# Minibinder replacements against a putative LAGLIDADG homing endonuclease

Target, a putative LAGLIDADG homing endonuclease: MIKNVQNVGSYHQNTPMDIGSYITGFVDGEGCFCISFSQRAKFKTGLEVRPSFSISQNKRSLKALQSVQEYFQCGGLRYSKKDQTYKYEVRSLRDLRKYVIPHFEKYPLQTSKSADFKIFAWICRQIAASKHLNRDFLEEIIEQAYQMNGSGKRKYTKTKLLQVLGKMKI

Starting binder: MREARERFRDFLRRVFRMLFDIYPELARFEEKADGSGRPEIQRALSVVSSMIVEVRRALRRARS

Predicted starting complex, target first:
Amino acid sequence: MIKNVQNVGSYHQNTPMDIGSYITGFVDGEGCFCISFSQRAKFKTGLEVRPSFSISQNKRSLKALQSVQEYFQCGGLRYSKKDQTYKYEVRSLRDLRKYVIPHFEKYPLQTSKSADFKIFAWICRQIAASKHLNRDFLEEIIEQAYQMNGSGKRKYTKTKLLQVLGKMKI
Amino acid sequence: MREARERFRDFLRRVFRMLFDIYPELARFEEKADGSGRPEIQRALSVVSSMIVEVRRALRRARS
């Protein structure tokens, strides 16, 4: 017997997978946890580190991304005409820590992205605690980020980033 | 001499992995704790992160 589903009570038409598990499965297949670095001479370390979480889908799957956006209660949707894809992305550290990371701690990933998430979450916590302003912690952040398999393309080599850190006055 | 150095490095790698595996477990306690317990858990998370950094530094020194 099926019934409502649309926000009426806590009913499920029974399935071994609830919405939280569905979201994790989707991200296991399509998501990207990314740690990006930029050279910024005005920063004491010479580097800026930025986390992001994203999912790209073709035009026909826009509704899936809208459901993800609604589930996490954060993030933006952008359209790429060149690739004919939509991209859901969360870049706000506050939103990553409040909505995205807690989800995957409750509904763990099961592919190689589980290891990437562990690194991603640790890095986000260091940034939130301003540990990324410390040379030794930023060096470890770089080491961990460069062990991630799915963090997107890299603008700089690890060696280049470590050289920038070596010029830091502390 | 060199064999003992390699055994020490292997031990440090194991310690490093253990610390990094423990960290998310601690983070889950912070997620579930009420407000009164969070500062203590946050301090523990900070200590574990500091240990991760120091073990990495020790690994680098053990190479040479």

All structures and binding effects here are computed, not measured.

## Mutant 1

Q: Is Arg57→Lys in the binder expected to enhance or reduce affinity?

A: It is expected to enhance it. On the binder's second helix, lysine keeps arginine's packing and salt bridge with target Asp136. Both supply the positive charge this acidic spot suits, so the contacts don't explain the gain. This mutant becomes the baseline.

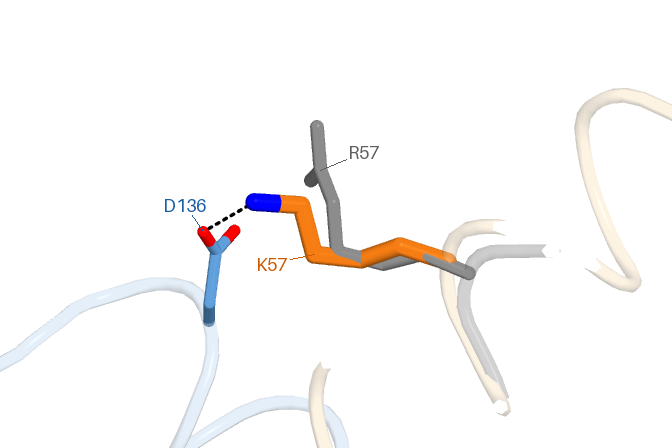
Arg57→Lys beside Asp136, with the old side chain gray, the new one orange and target residues blue. These views use one predicted model apiece and draw its polar contacts as dashes; the text follows the consensus of the predictions, so the two can differ.

## Mutant 2

Q: With Pro24→Gly, is the binder predicted to hold the target more firmly?

A: No, less firmly. Pro24, in the first helix, rests against target Lys118, while the mutant has no reliable pose. Glycine may cost both that packing surface and proline's rigidity. Pro24 stays.

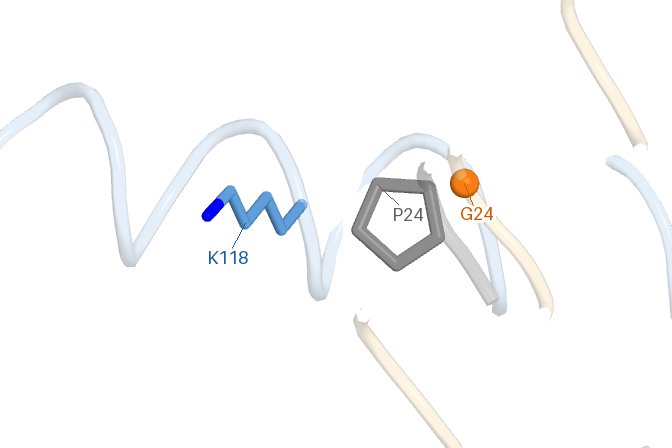
Pro24→Gly near target Lys118.

## Mutant 3

Q: Should I prioritize Ile52→Lys when choosing binders to make?

A: No, predicted binding falls sharply. Ile52, in the second helix, packs against target Glu140. Lysine might seem a natural partner for that acid, but the mutant cannot be placed with confidence. The site may need compact hydrophobic bulk, and the baseline keeps it.

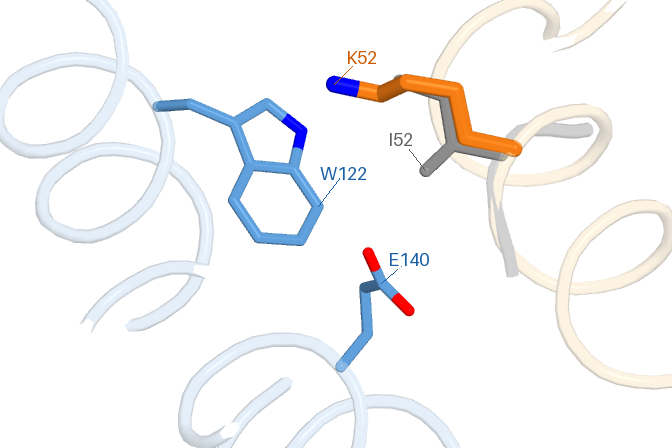
Ile52→Lys laid onto the baseline's pose, with target Trp122 and Glu140.

## Mutant 4

Q: Does Phe20→Leu/Ser50→Glu do anything to predicted binding?

A: Yes, it strengthens it. Ser50, in the second helix, only grazes target Lys131 and Phe137, whereas glutamate forms a salt bridge with the lysine and packs on the ring. In the first helix, Leu20 gives up phenylalanine's packing on target Lys118, Ile119 and Trp122, and just brushes Gln144. Binder Asp21 also loses its salt bridge to Lys118. The new charge pair may outweigh these losses, though neither replacement is tested alone. Both enter the baseline.

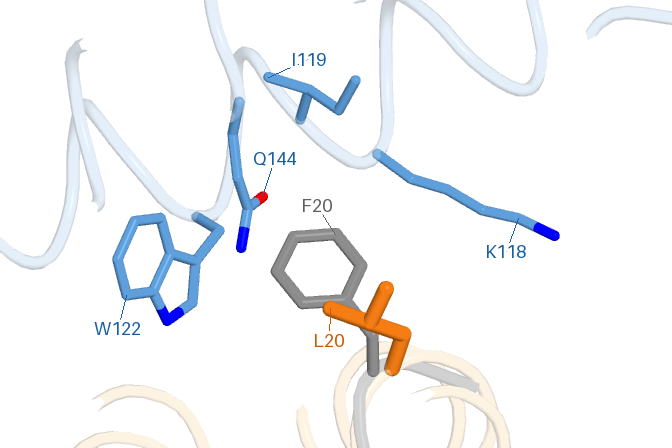
Phe20→Leu among target Lys118, Ile119, Trp122 and Gln144.

## Mutant 5

Q: Does Glu50→Asp compromise recognition of the target?

A: Yes, predicted recognition suffers badly, and no dependable pose emerges. Aspartate keeps the charge but is a carbon shorter and less favorable in a helix, so it may struggle to match glutamate's contacts with target Lys131 and Phe137. Glu50 stays.

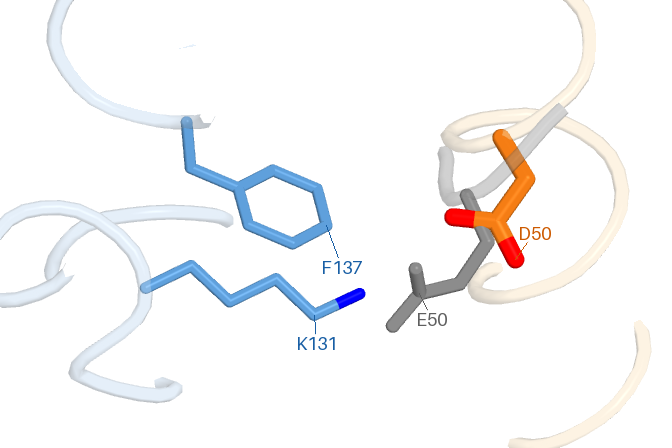
Glu50→Asp near target Lys131 and Phe137.

## Mutant 6

Q: Should I expect Pro24→His to boost binding?

A: No, expect a steep decline. Proline packs on target Lys118, but the histidine mutant's placement is too uncertain for contacts to explain the loss. The baseline is unchanged.

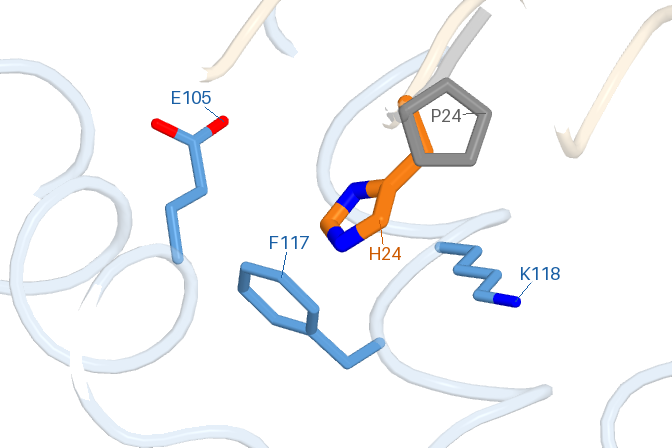
Pro24→His near target Glu105, Phe117 and Lys118.

## Mutant 7

Q: Is Ile52→Phe/Arg56→Lys expected to raise or lower affinity?

A: It is expected to lower it greatly. In the baseline, Ile52 packs on target Glu140, while Arg56, a helical turn away, lies against Glu140 and Glu143 and forms a salt bridge with the former. The mutant lacks a trustworthy pose, and the two effects cannot be separated here. Neither replacement is kept.

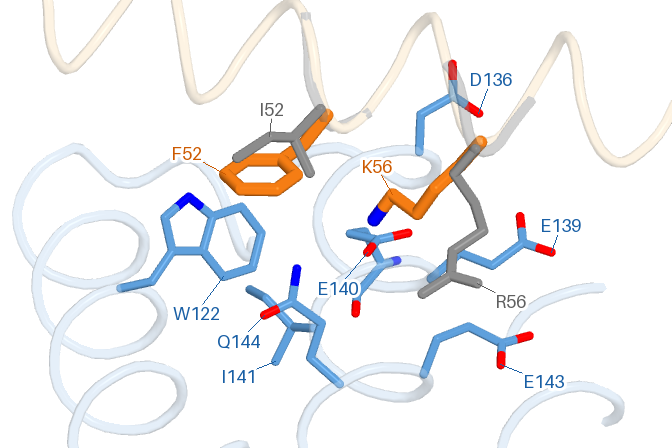
Ile52→Phe/Arg56→Lys laid onto the baseline's pose, with target residues including Trp122, Glu140 and Glu143.

## Mutant 8

Q: Would Leu20→Phe/Glu31→Asn/Arg56→Gly give a firmer predicted hold?

A: Yes, a firmer one. The restored Phe20 packs on target Trp122 and Gln144, and binder Asp21 regains its salt bridge to Lys118. Loop position 31 makes no lasting contact with either side chain. Gly56 barely reaches target Glu140, giving up arginine's salt bridge, and binder Glu50 loses its bridge to Lys131. Better aromatic packing may compensate, but no single replacement can be credited. All three join the baseline.

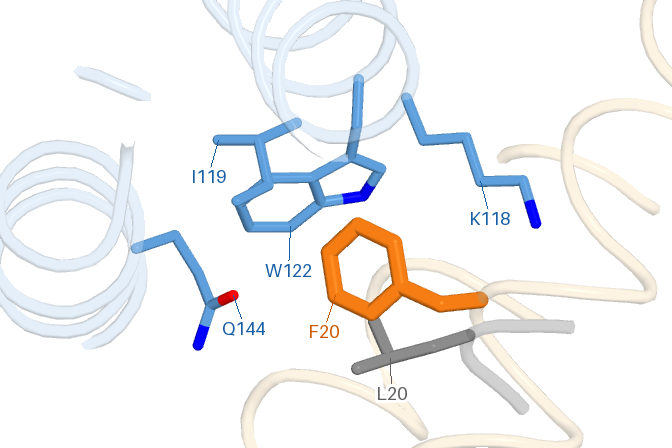
Leu20→Phe among target Lys118, Ile119, Trp122 and Gln144.

## Mutant 9

Q: Does Pro24→His/Gln42→Ala deserve priority for synthesis?

A: Not particularly, as predicted binding is about the same. Pro24 has no stable contact in this baseline, while histidine packs on target Lys118 and hydrogen-bonds to its backbone. In the second helix, Ala42 loses the backbone hydrogen bond that Gln42 makes with target Arg125. These changes may cancel, and the baseline stands.

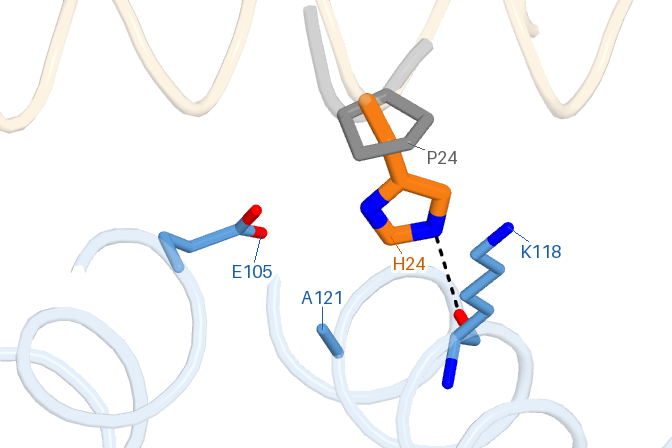
Pro24→His near target Glu105, Lys118 and Ala121.

## Mutant 10

Q: Does Arg63→Glu affect predicted binding at all?

A: Not really, it's neutral. At the end of the second helix, neither side chain steadily touches the target, which probably explains why reversing the charge matters so little. Arg63 stays.

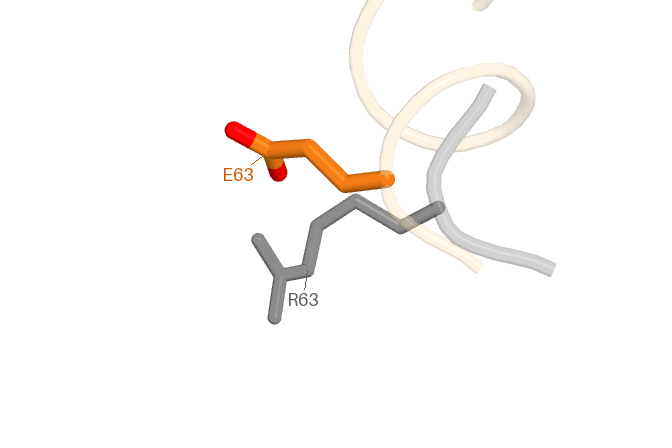
Arg63→Glu, with no target residue close enough to draw.

## Mutant 11

Q: Does Phe20→Ile impair recognition of the target?

A: Yes, severely, according to the prediction. Phenylalanine packs on target Trp122 and Gln144, whereas isoleucine merely skims Lys118. It is still hydrophobic, but its shorter, beta-branched shape apparently cannot cover the same surface. Phe20 stays.

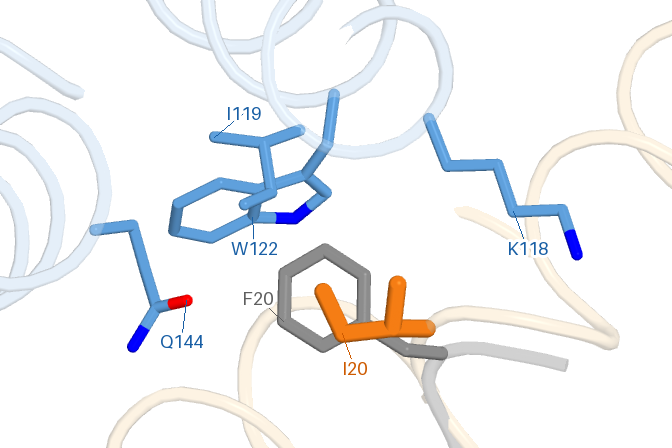
Phe20→Ile among target Lys118, Ile119, Trp122 and Gln144.

## Mutant 12

Q: Should I expect a boost from Ile22→Arg/Ile52→Phe?

A: No, expect a large decline, with no credible pose. Ile52 packs on target Trp122 in this baseline. Ile22, in the first helix, has no regular target contact, though a charge there could disturb the binder's own fold. Either replacement could be responsible, and both are dropped.

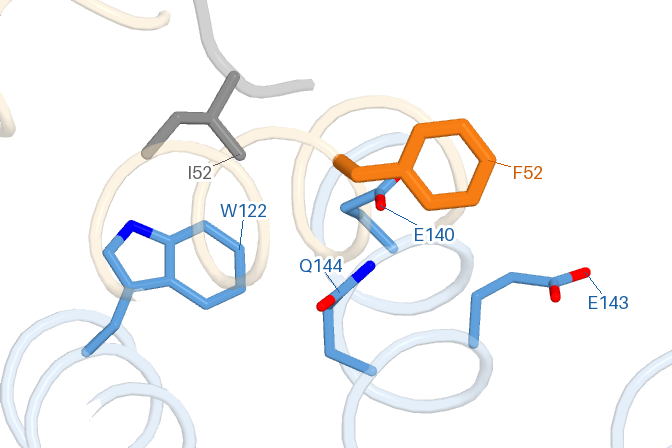
Ile52→Phe laid onto the baseline's pose, with target Trp122, Glu140, Glu143 and Gln144.

## Mutant 13

Q: Is Phe16→Thr expected to be affinity-enhancing or affinity-reducing?

A: Expected to be enhancing. Phe16, in the first helix, packs on target Glu140 and Gln144, while threonine only grazes Gln144. Elsewhere, binder Ile52 gains packing on Glu140, Leu45 loses packing on target Arg125, and Glu54 no longer sits near the like-charged target Asp136. A smaller, polar residue may let the helices settle better against this acidic surface. This is the new baseline.

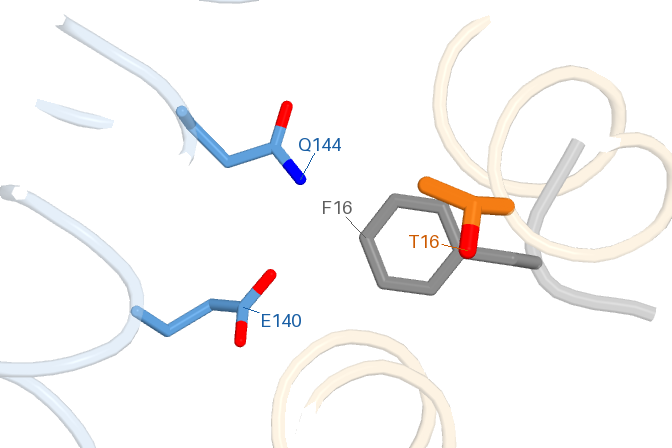
Phe16→Thr beside target Glu140 and Gln144.

## Mutant 14

Q: With Ile52→Phe alone, does the modelled binder grip more firmly?

A: No, less firmly. Isoleucine packs on both target Trp122 and Glu140, but phenylalanine keeps only Trp122. Binder Tyr23 and Leu45 gain contacts with target Arg125, while Arg63 approaches the like-charged target Lys158. The larger ring seems to shift the fit unfavorably, and Ile52 stays.

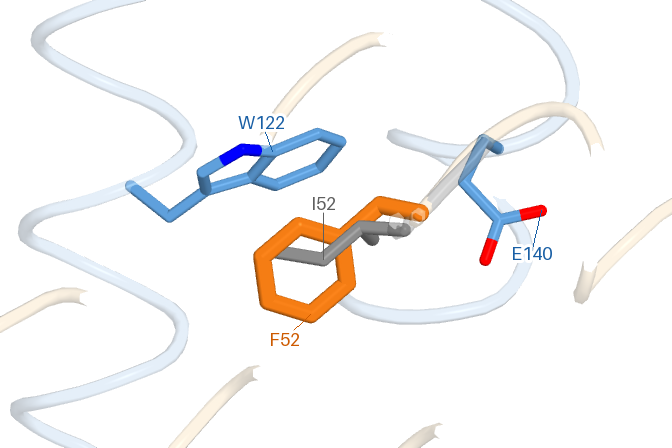
Ile52→Phe beside target Trp122 and Glu140.

## Mutant 15

Q: Should I prioritize Arg28→Val/Glu50→Asp/Ile52→Phe?

A: No, predicted binding drops steeply. Val28, in the first helix, still packs on target Glu105 but lacks arginine's complementary charge. Asp50 brushes target Lys131 and Phe137, where glutamate brushes only Phe137, and Phe52 again loses Glu140. The drop exceeds that from Phe52 alone, suggesting a further cost from Val28, Asp50 or both. None is kept.

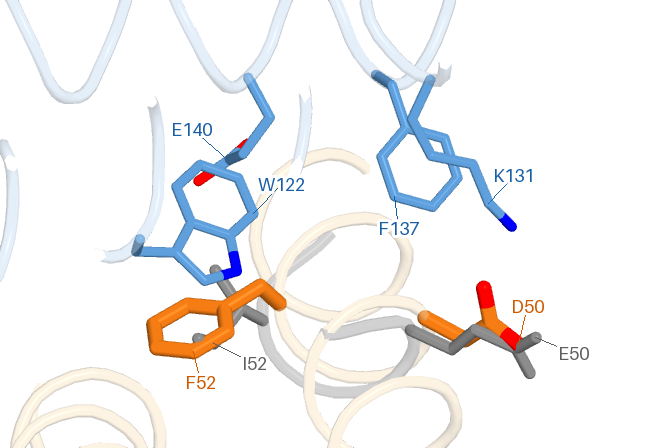
Glu50→Asp/Ile52→Phe with target Trp122, Lys131, Phe137 and Glu140.

## Mutant 16

Q: Does Pro24→His do anything to predicted binding on this baseline?

A: Not really. Histidine extends proline's packing on target Lys118 to Glu105 and Phe117. Binder Tyr23 gains a hydrogen bond to target Gln126, and Arg28 gains one to the Glu105 backbone, but Phe20 loses its packing on Lys118. The contrast with mutant 6 suggests that histidine's effect depends on the rest of the binder. Pro24 stays.

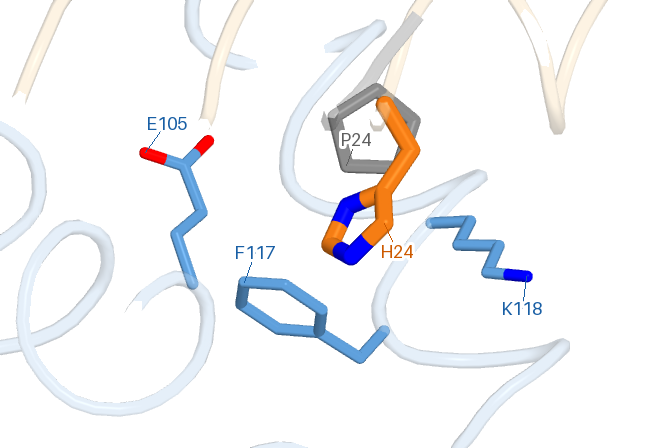
Pro24→His beside target Glu105, Phe117 and Lys118.

## Mutant 17

Q: Does Met1→Leu/Pro24→His/Arg63→Glu compromise recognition?

A: No, predicted recognition is essentially unaffected. His24 brings the same gains and loss as in mutant 16, and positions 1 and 63, at the binder's ends, have no persistent target contact before or after. The baseline stands.

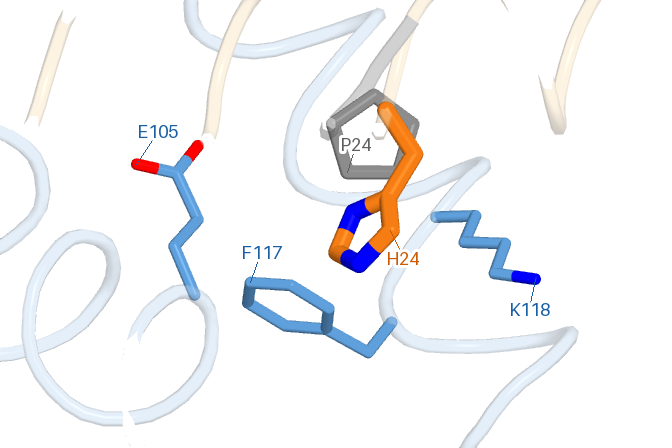
Pro24→His with target Glu105, Phe117 and Lys118.

## Mutant 18

Q: Should I expect Arg2→Ser/Ile52→Phe to improve binding?

A: No, expect a decline. Position 2, at the start of the first helix, makes no steady contact either way. Phe52 keeps target Trp122 but loses Glu140, and since it lowers predicted binding on its own, it is the likely cause. Neither replacement is adopted.

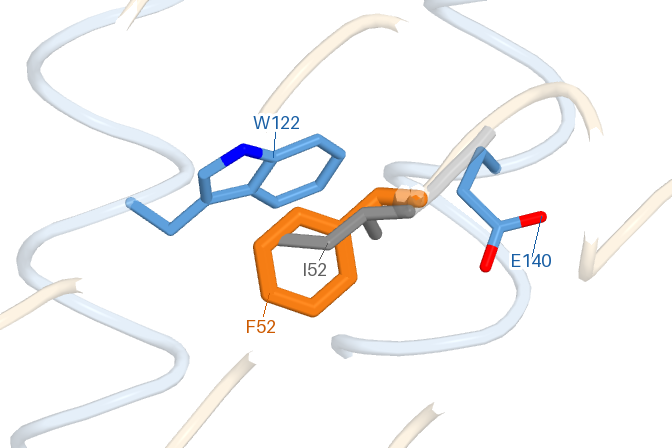
Ile52→Phe near target Trp122 and Glu140.

## What this target wants

The best design overall is mutant 13, which carries Phe16→Thr/Glu31→Asn/Ser50→Glu/Arg56→Gly/Arg57→Lys. It has a confidently modelled interface and is predicted to bind far better than the start.

Final binder: MREARERFRDFLRRVTRMLFDIYPELARFENKADGSGRPEIQRALSVVSEMIVEVGKALRRARS

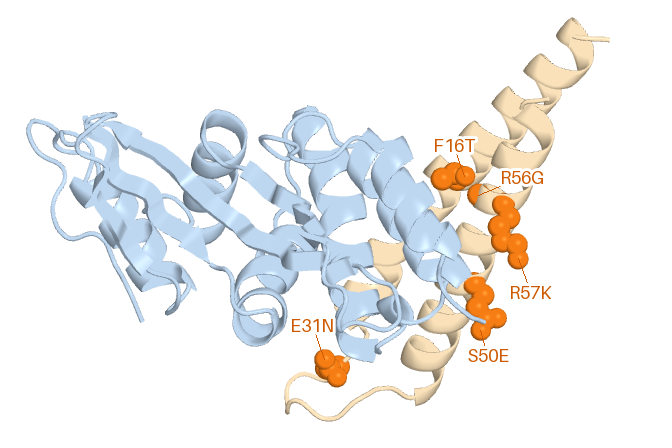
The final complex, with the target pale blue, the binder pale orange and side chains that differ from the start as orange spheres.

The predictions favor hydrophobic packing around target Trp122. Binder Phe20 covers it along with Lys118, Ile119 and Gln144, while Tyr23 and Ile52 also lie against it. Ser49 hydrogen-bonds to Trp122 and Gln126, and Val53 packs on target Asp136, Phe137 and Glu140.

Complementary charges surround this center. Binder Asp21 and Glu30 pair with target Lys118 and Arg125, Lys57 pairs with Asp136, and Arg60 with Glu139 and Glu140. Binder Arg28 rests on target Glu105.

On the binder, the predictions favor an aromatic ring at 20, compact isoleucine at 52, threonine over phenylalanine at 16, lysine over arginine at 57, and glutamate over aspartate at 50. Positions 1 and 63 appear tolerant. The replacements to avoid are isoleucine at 20, lysine or phenylalanine at 52, and glycine at 24, where histidine at best matches proline.